# Mutating a helical minibinder against a HicB-family protein

Target sequence: MKDINFYMNLDYPYEITPEEDSGYHAEIPLLPGCIAHGETEEEALQYLNVAKCEWISGMLERHIPIPQPPYKVISVSHNWKRTGR

Starting binder sequence: MNELEVEIAEALEEVEELLEEIEDLLEKTGAFDELRKKYKRQKKRFKRHYKEYAEKGDPDISLLTLLRTYKRYLNKIKREVEKKENQ

Here is the predicted structure of the unmutated complex.
Amino acid sequence: MKDINFYMNLDYPYEITPEEDSGYHAEIPLLPGCIAHGETEEEALQYLNVAKCEWISGMLERHIPIPQPPYKVISVSHNWKRTGR
Amino acid sequence: MNELEVEIAEALEEVEELLEEIEDLLEKTGAFDELRKKYKRQKKRFKRHYKEYAEKGDPDISLLTLLRTYKRYLNKIKREVEKKENQ
């Protein structure tokens, strides 16, 4: 069975946005309600990681399936465009 | 009430107690304008987010996580107010 460490090591996409007044809001859209705030982006991410752990632990305790992030999309870079050089 | 509903109710009660404690401290100590503004912002954010998540139907881990997040923020503000009171 997948445990807390399995999910904590997955790359869940997250969003950080400045708050209107001050500070930053962070959230993991795949984990509804997994949000955090901080005075800096780094602080918001630190608290988001705590919220993620609590969210996942709660689901595991209740045997509720946890969404997994999509597989990592490998960006295809075109070499460009080097025009004959 | 099931186990999750009990945890949510307990977490909500804890947040509400912190709100009351902070307001009492701010009233007692007077001139903490910056901490008062910080508290009012967090209270406004809490009320907005709580309403959004409580109205989404089935309150579950999402609501519990939200409540615990705000409990951490309010505890931090409470400690800051208490520290200034002792100065």

The target is a predicted nuclease of the RNase H fold, HicB family, from Acidaminococcaceae. The site spans a helical face (Glu43 to Arg62), strands bearing Glu19, Ile35 and His37, and a loop at Pro32 and Gly33. The binder has 87 residues and meets it with three helices.

Each candidate is made from the running best and compared with it. All structures and binding outcomes here are computed, not measured.

## K76R

Binder Lys76, in helix 3, forms a salt bridge with target Glu43. With arginine, the model finds binding about as likely as before. The charge is preserved, but Arg76 only grazes target Glu43 and Tyr47, suggesting that the bridge matters little. The starting design stays.

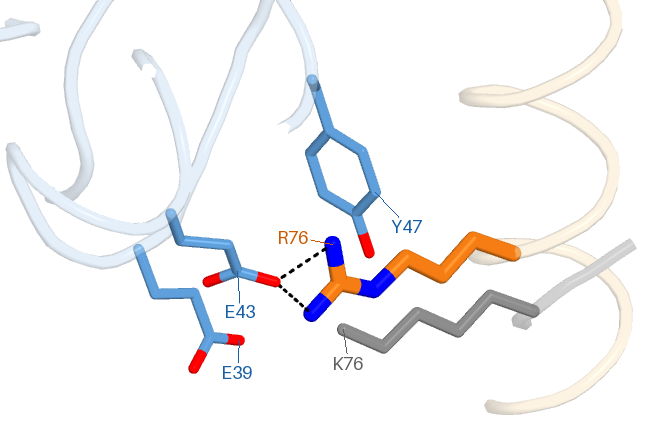
K76R near target Glu39, Glu43 and Tyr47, with the old side chain gray, the new one orange and target residues blue. The close-ups each come from a single predicted structure, whose polar contacts are dashed; only those that persist from model to model count as bonds in the text.

## L4K and E7Q

In binder helix 1, Leu4 rests against target Arg62 and Glu7 pairs with its charge. This candidate is less likely to bind, by the model, and is dropped. It cannot be placed reliably on the target, so its contacts are unknown. Adding positive charge and removing negative charge beside an arginine may be unfavorable.

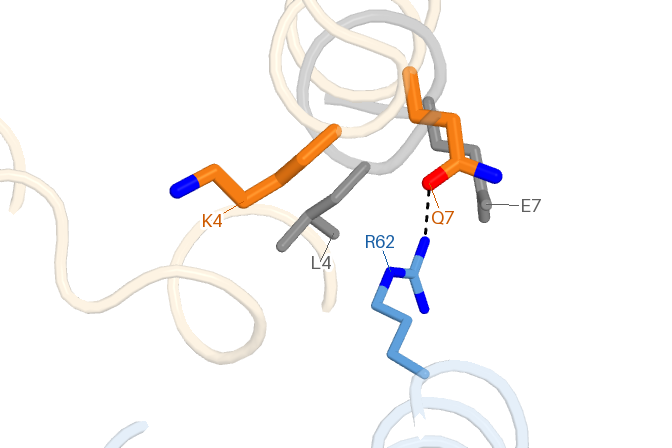
L4K and E7Q beside target Arg62.

## L4M and K76V

These mutations replace the binder leucine against target Arg62 and the lysine paired with target Glu43. The predicted chance of binding holds level, and neither is kept. Methionine, also long and nonpolar, preserves the Arg62 contact. Valine makes no lasting contact, again suggesting a dispensable salt bridge.

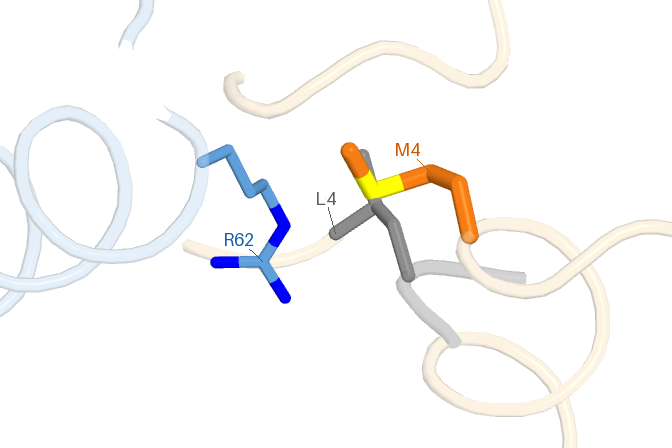
L4M beside target Arg62.

## I61V and S62G

In binder helix 3, Ile61 lies against target Trp55, Gly58, Met59 and Arg62, while Ser62 hydrogen-bonds to the backbone of target Pro32. The model rates this pair far more likely to bind, making it the running best.

Val61 keeps those neighbors except Arg62, and Gly62 just brushes the target. Binder Tyr53 now touches Pro32 and bonds to its backbone. Smaller side chains may let the surfaces settle together, though neither mutation can be credited separately.

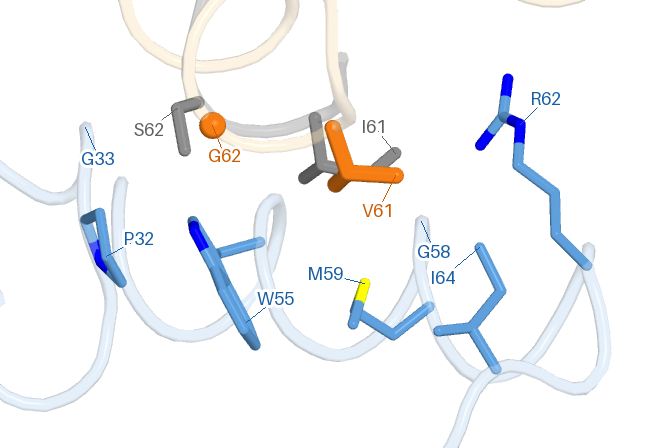
I61V and S62G among target Pro32, Gly33, Trp55, Gly58, Met59 and Arg62.

## R45A

Binder Arg45, in helix 2, forms a salt bridge with target Glu19 and both touches and hydrogen-bonds to target His37. Alanine makes binding far less likely in the model, so arginine stays. The methyl group loses these contacts, which probably require arginine's reach and charged tip.

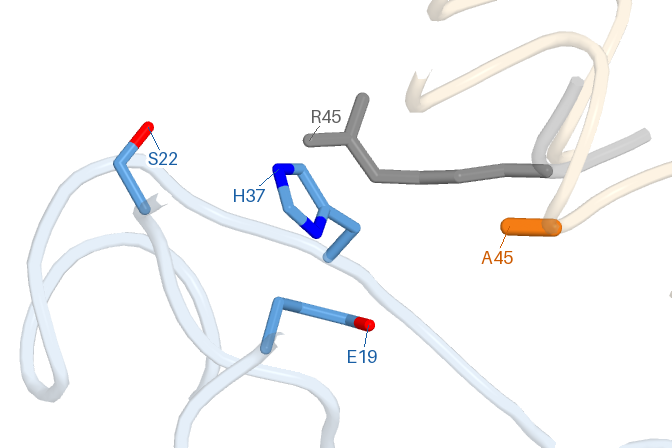
R45A facing target Glu19, Ser22 and His37.

## G62R and Y73F

Binder Gly62 sits lightly by target Pro32, Gly33 and Trp55. Binder Tyr73 meets target Tyr47 and bonds to the His37 backbone. By the model, the pair is much less likely to bind, and it is discarded.

The new arginine presses against the loop, and binder Val61 loses target Trp55. Phenylalanine touches target Ala36 and His37 but has no hydroxyl for the bond. Crowding at position 62 is a plausible cause, though not isolated.

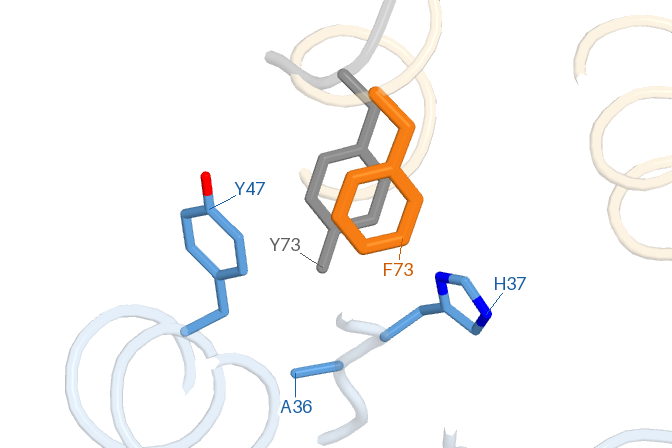
Y73F among target Ala36, His37 and Tyr47.

## R41K and V61L

Binder Arg41, in helix 2, touches target Asp21, and Val61 sits on target Trp55, Gly58 and Met59. The predicted likelihood of binding falls sharply, so both mutations are left behind. Lys41 hydrogen-bonds to target Ser22, while Leu61 trades Trp55 for target Arg62. Leucine may fit this patch poorly, but the lysine could also be responsible.

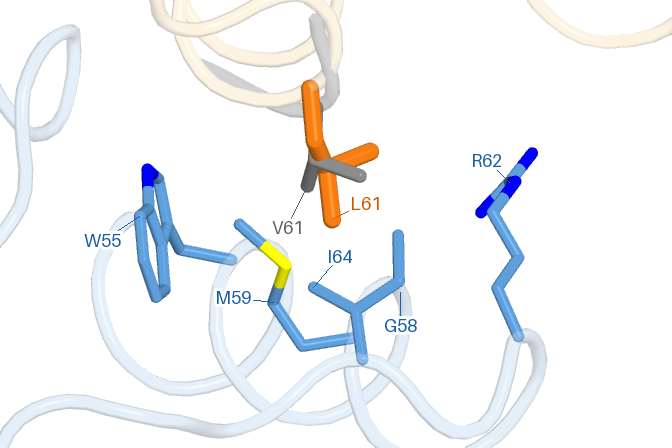
V61L against target Trp55, Gly58, Met59 and Arg62.

## E7Q and Y73T

Binder Glu7 pairs with target Arg62, and Tyr73 spans target Tyr47 and the His37 backbone. The model sees little difference in the chance of binding, and the running best stands. Gln7 hydrogen-bonds to Arg62 and Thr73 to His37, so neither the charge nor the aromatic ring appears essential.

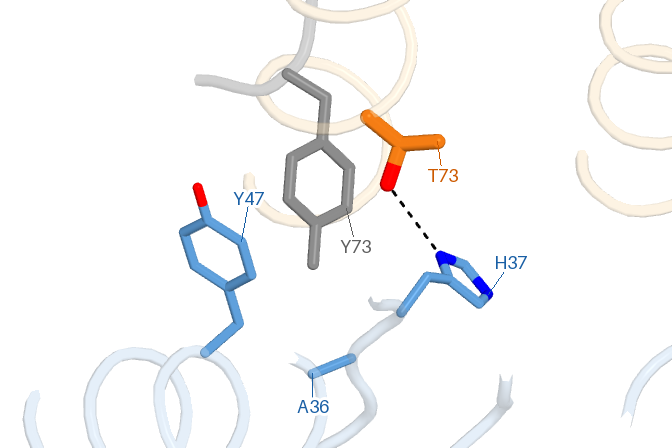
Y73T near target Ala36, His37 and Tyr47.

## E7Q and R45A

Here the binder residues replaced are the partners of target Arg62 (Glu7) and of target Glu19 and His37 (Arg45). This candidate is far less likely to bind, according to the model, and is not kept. Gln7 still bonds to Arg62, but Ala45 falls short of the target. Since R45A alone caused a large drop, it is the probable cause.

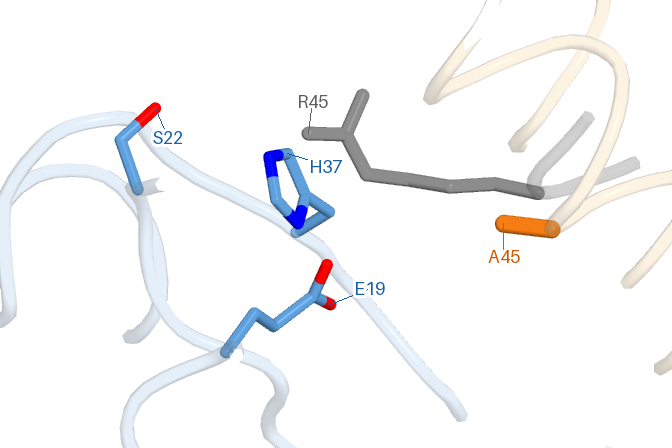
R45A opposite target Glu19, Ser22 and His37.

## L4A

Binder Leu4 leans on target Arg62. With alanine, the model judges binding less likely, so leucine remains. Ala4 no longer holds that contact. Given that methionine was tolerated, the position seems to need a sizeable nonpolar group against the arginine.

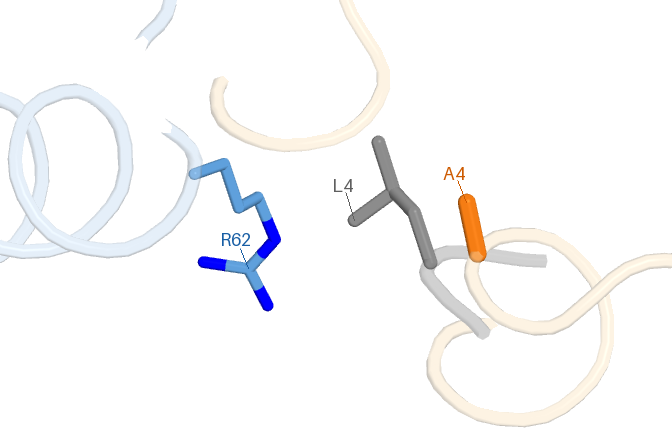
L4A beside target Arg62.

## K76D

In the running best, binder Lys76 hydrogen-bonds to target Tyr47. Reversing its charge gives a candidate that the model finds more likely to bind, and it becomes the running best. Asp76 has no persistent target contact here, so the contacts do not explain the gain.

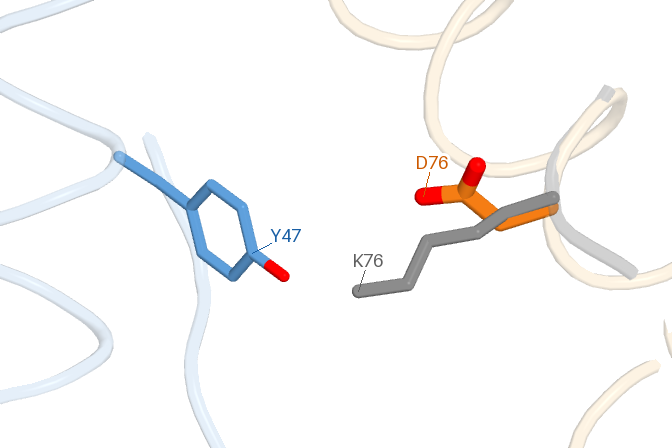
K76D near target Tyr47.

## R48E and L64I

Binder Arg48, in helix 2, forms a salt bridge with target Glu19, while Leu64, in helix 3, skims target Arg62. Binding becomes much less likely in the model, and the pair is rejected. Ile64 behaves like the leucine, but Glu48 loses the bridge. Placing an acid near Glu19 is the likelier cause, though it was not tried alone.

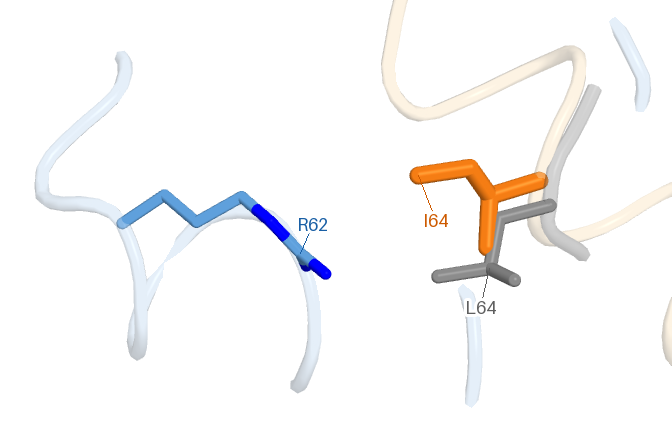
L64I near target Arg62.

## R41Y

Binder Arg41 touches target Asp21 and hydrogen-bonds to target Ser22. The tyrosine candidate is less likely to bind, by the model, and is set aside. Yet Tyr41 contacts target Glu19, Asp21, Ser22 and His37. This acidic patch may value positive charge above broader contact.

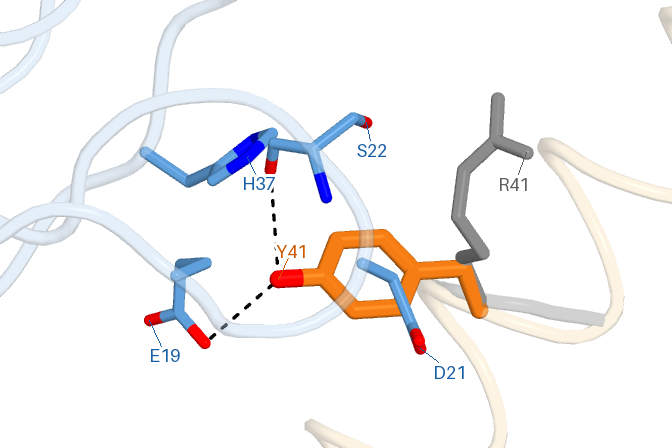
R41Y among target Glu19, Asp21, Ser22 and His37.

## V61I and R68F

In binder helix 3, Val61 covers target Trp55, Gly58 and Met59, and Arg68 just reaches target Glu54. The model makes this pair far less likely to bind, so neither advances. Ile61 regains target Arg62, while binder Tyr53 loses its bond to target Pro32. Phe68 puts a nonpolar ring against Glu54. Either the extra bulk at 61 or the lost charge could be responsible.

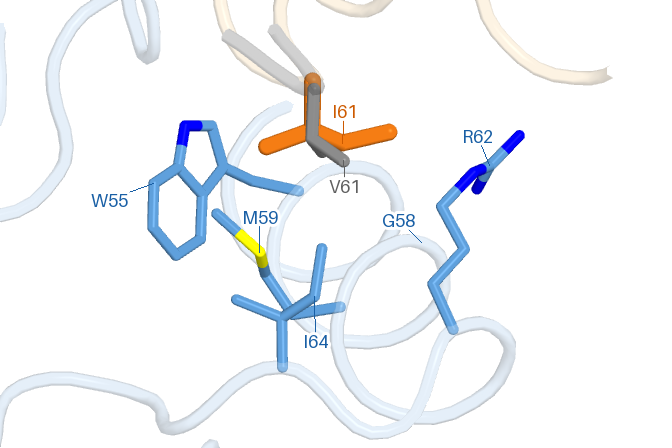
V61I against target Trp55, Gly58, Met59 and Arg62.

## R41K and Y53T

In binder helix 2, Arg41 meets target Asp21 and Ser22. Tyr53 lies over target Pro32 and Gly33, bonding to the proline's backbone. The modelled chance of binding drops steeply, and the running best is unchanged.

Lys41 bonds to Ser22 and pairs with target Glu39, but Thr53 leaves the loop uncovered. That loss is a reasonable suspect, although both candidates containing R41K fared poorly.

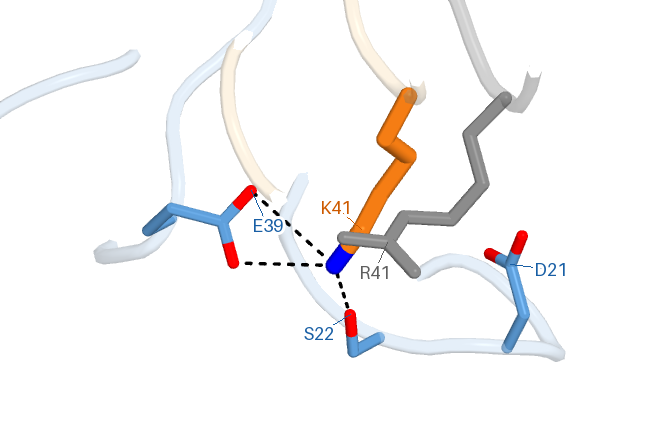
R41K near target Asp21, Ser22 and Glu39.

## E7Q and Y73I

Binder Glu7 pairs with target Arg62 but also lies near the like-charged target Glu61. Binder Tyr73 touches target Tyr47 and bonds to the His37 backbone. The model finds this candidate more likely to bind, and it takes over as the running best.

Neutral Gln7 hydrogen-bonds to Arg62, presumably without repelling Glu61, and Ile73 keeps the Tyr47 contact. E7Q brought no gain in earlier pairs, so isoleucine may contribute, but the background has also changed.

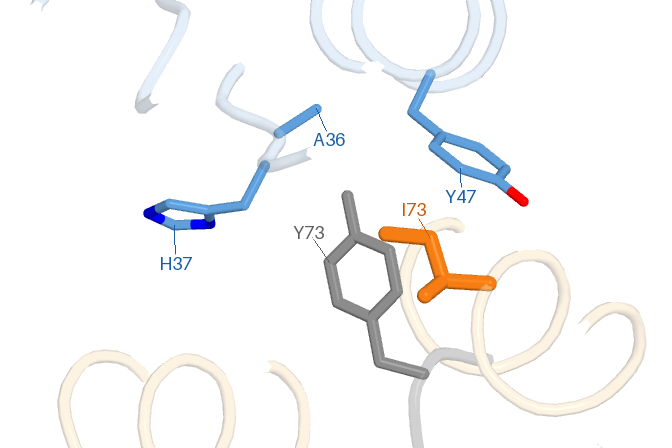
Y73I near target Ala36, His37 and Tyr47.

## L66V

Binder Leu66, in helix 3, rests on target Ile35. Valine is about equally likely to bind in the model, and leucine is retained. Val66 touches both Ile35 and target Gly33, so either aliphatic residue seems adequate.

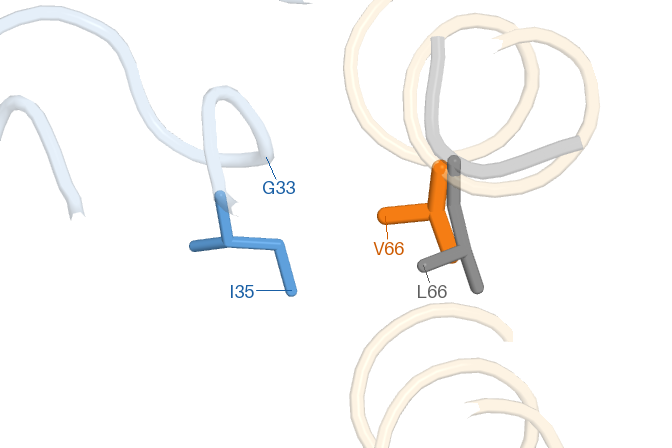
L66V beside target Gly33 and Ile35.

## The final design

The best design overall carries E7Q, I61V, S62G, Y73I and K76D. By the model, it is far more likely to bind than the start, and its interface is predicted with confidence.

Final binder sequence: MNELEVQIAEALEEVEELLEEIEDLLEKTGAFDELRKKYKRQKKRFKRHYKEYAEKGDPDVGLLTLLRTYKRILNDIKREVEKKENQ

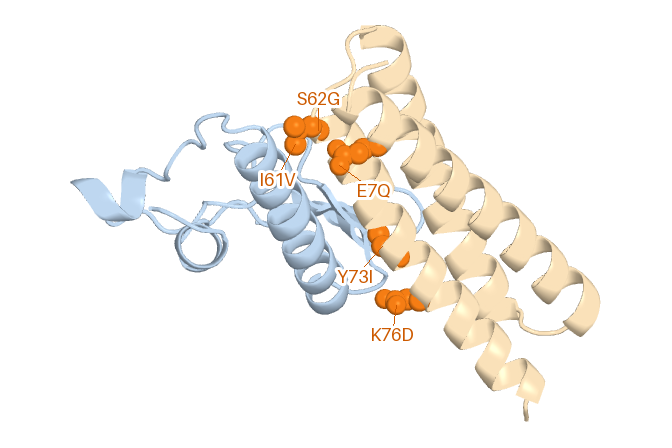
The final complex, with the target pale blue, the binder pale orange and side chains that differ from the start as orange spheres.

## What the predictions favor

On binder helix 2, the predictions favor arginines at 41, 45 and 48, facing the target's acidic patch around Glu19, Asp21 and Glu39. The evidence is clearest for Arg45, which also touches target His37. Binder Tyr53 covers the target loop at Gly33.

On helix 3, they favor the compact Val61 and Gly62 pair near target Trp55, an aliphatic residue at 66 against target Ile35, and Ile73 against target Tyr47. Aspartate is preferred at 76 and hydrogen-bonds to Tyr47 in the final model. On helix 1, a large nonpolar residue at 4 and glutamine at 7 suit target Arg62.

The predictions argue against alanine at binder positions 4 and 45 and tyrosine at 41. More tentatively, since these came only in pairs, they disfavor bulk at 61 or 62, lysine at 4 or 41, glutamate at 48, threonine at 53 and phenylalanine at 68 or 73.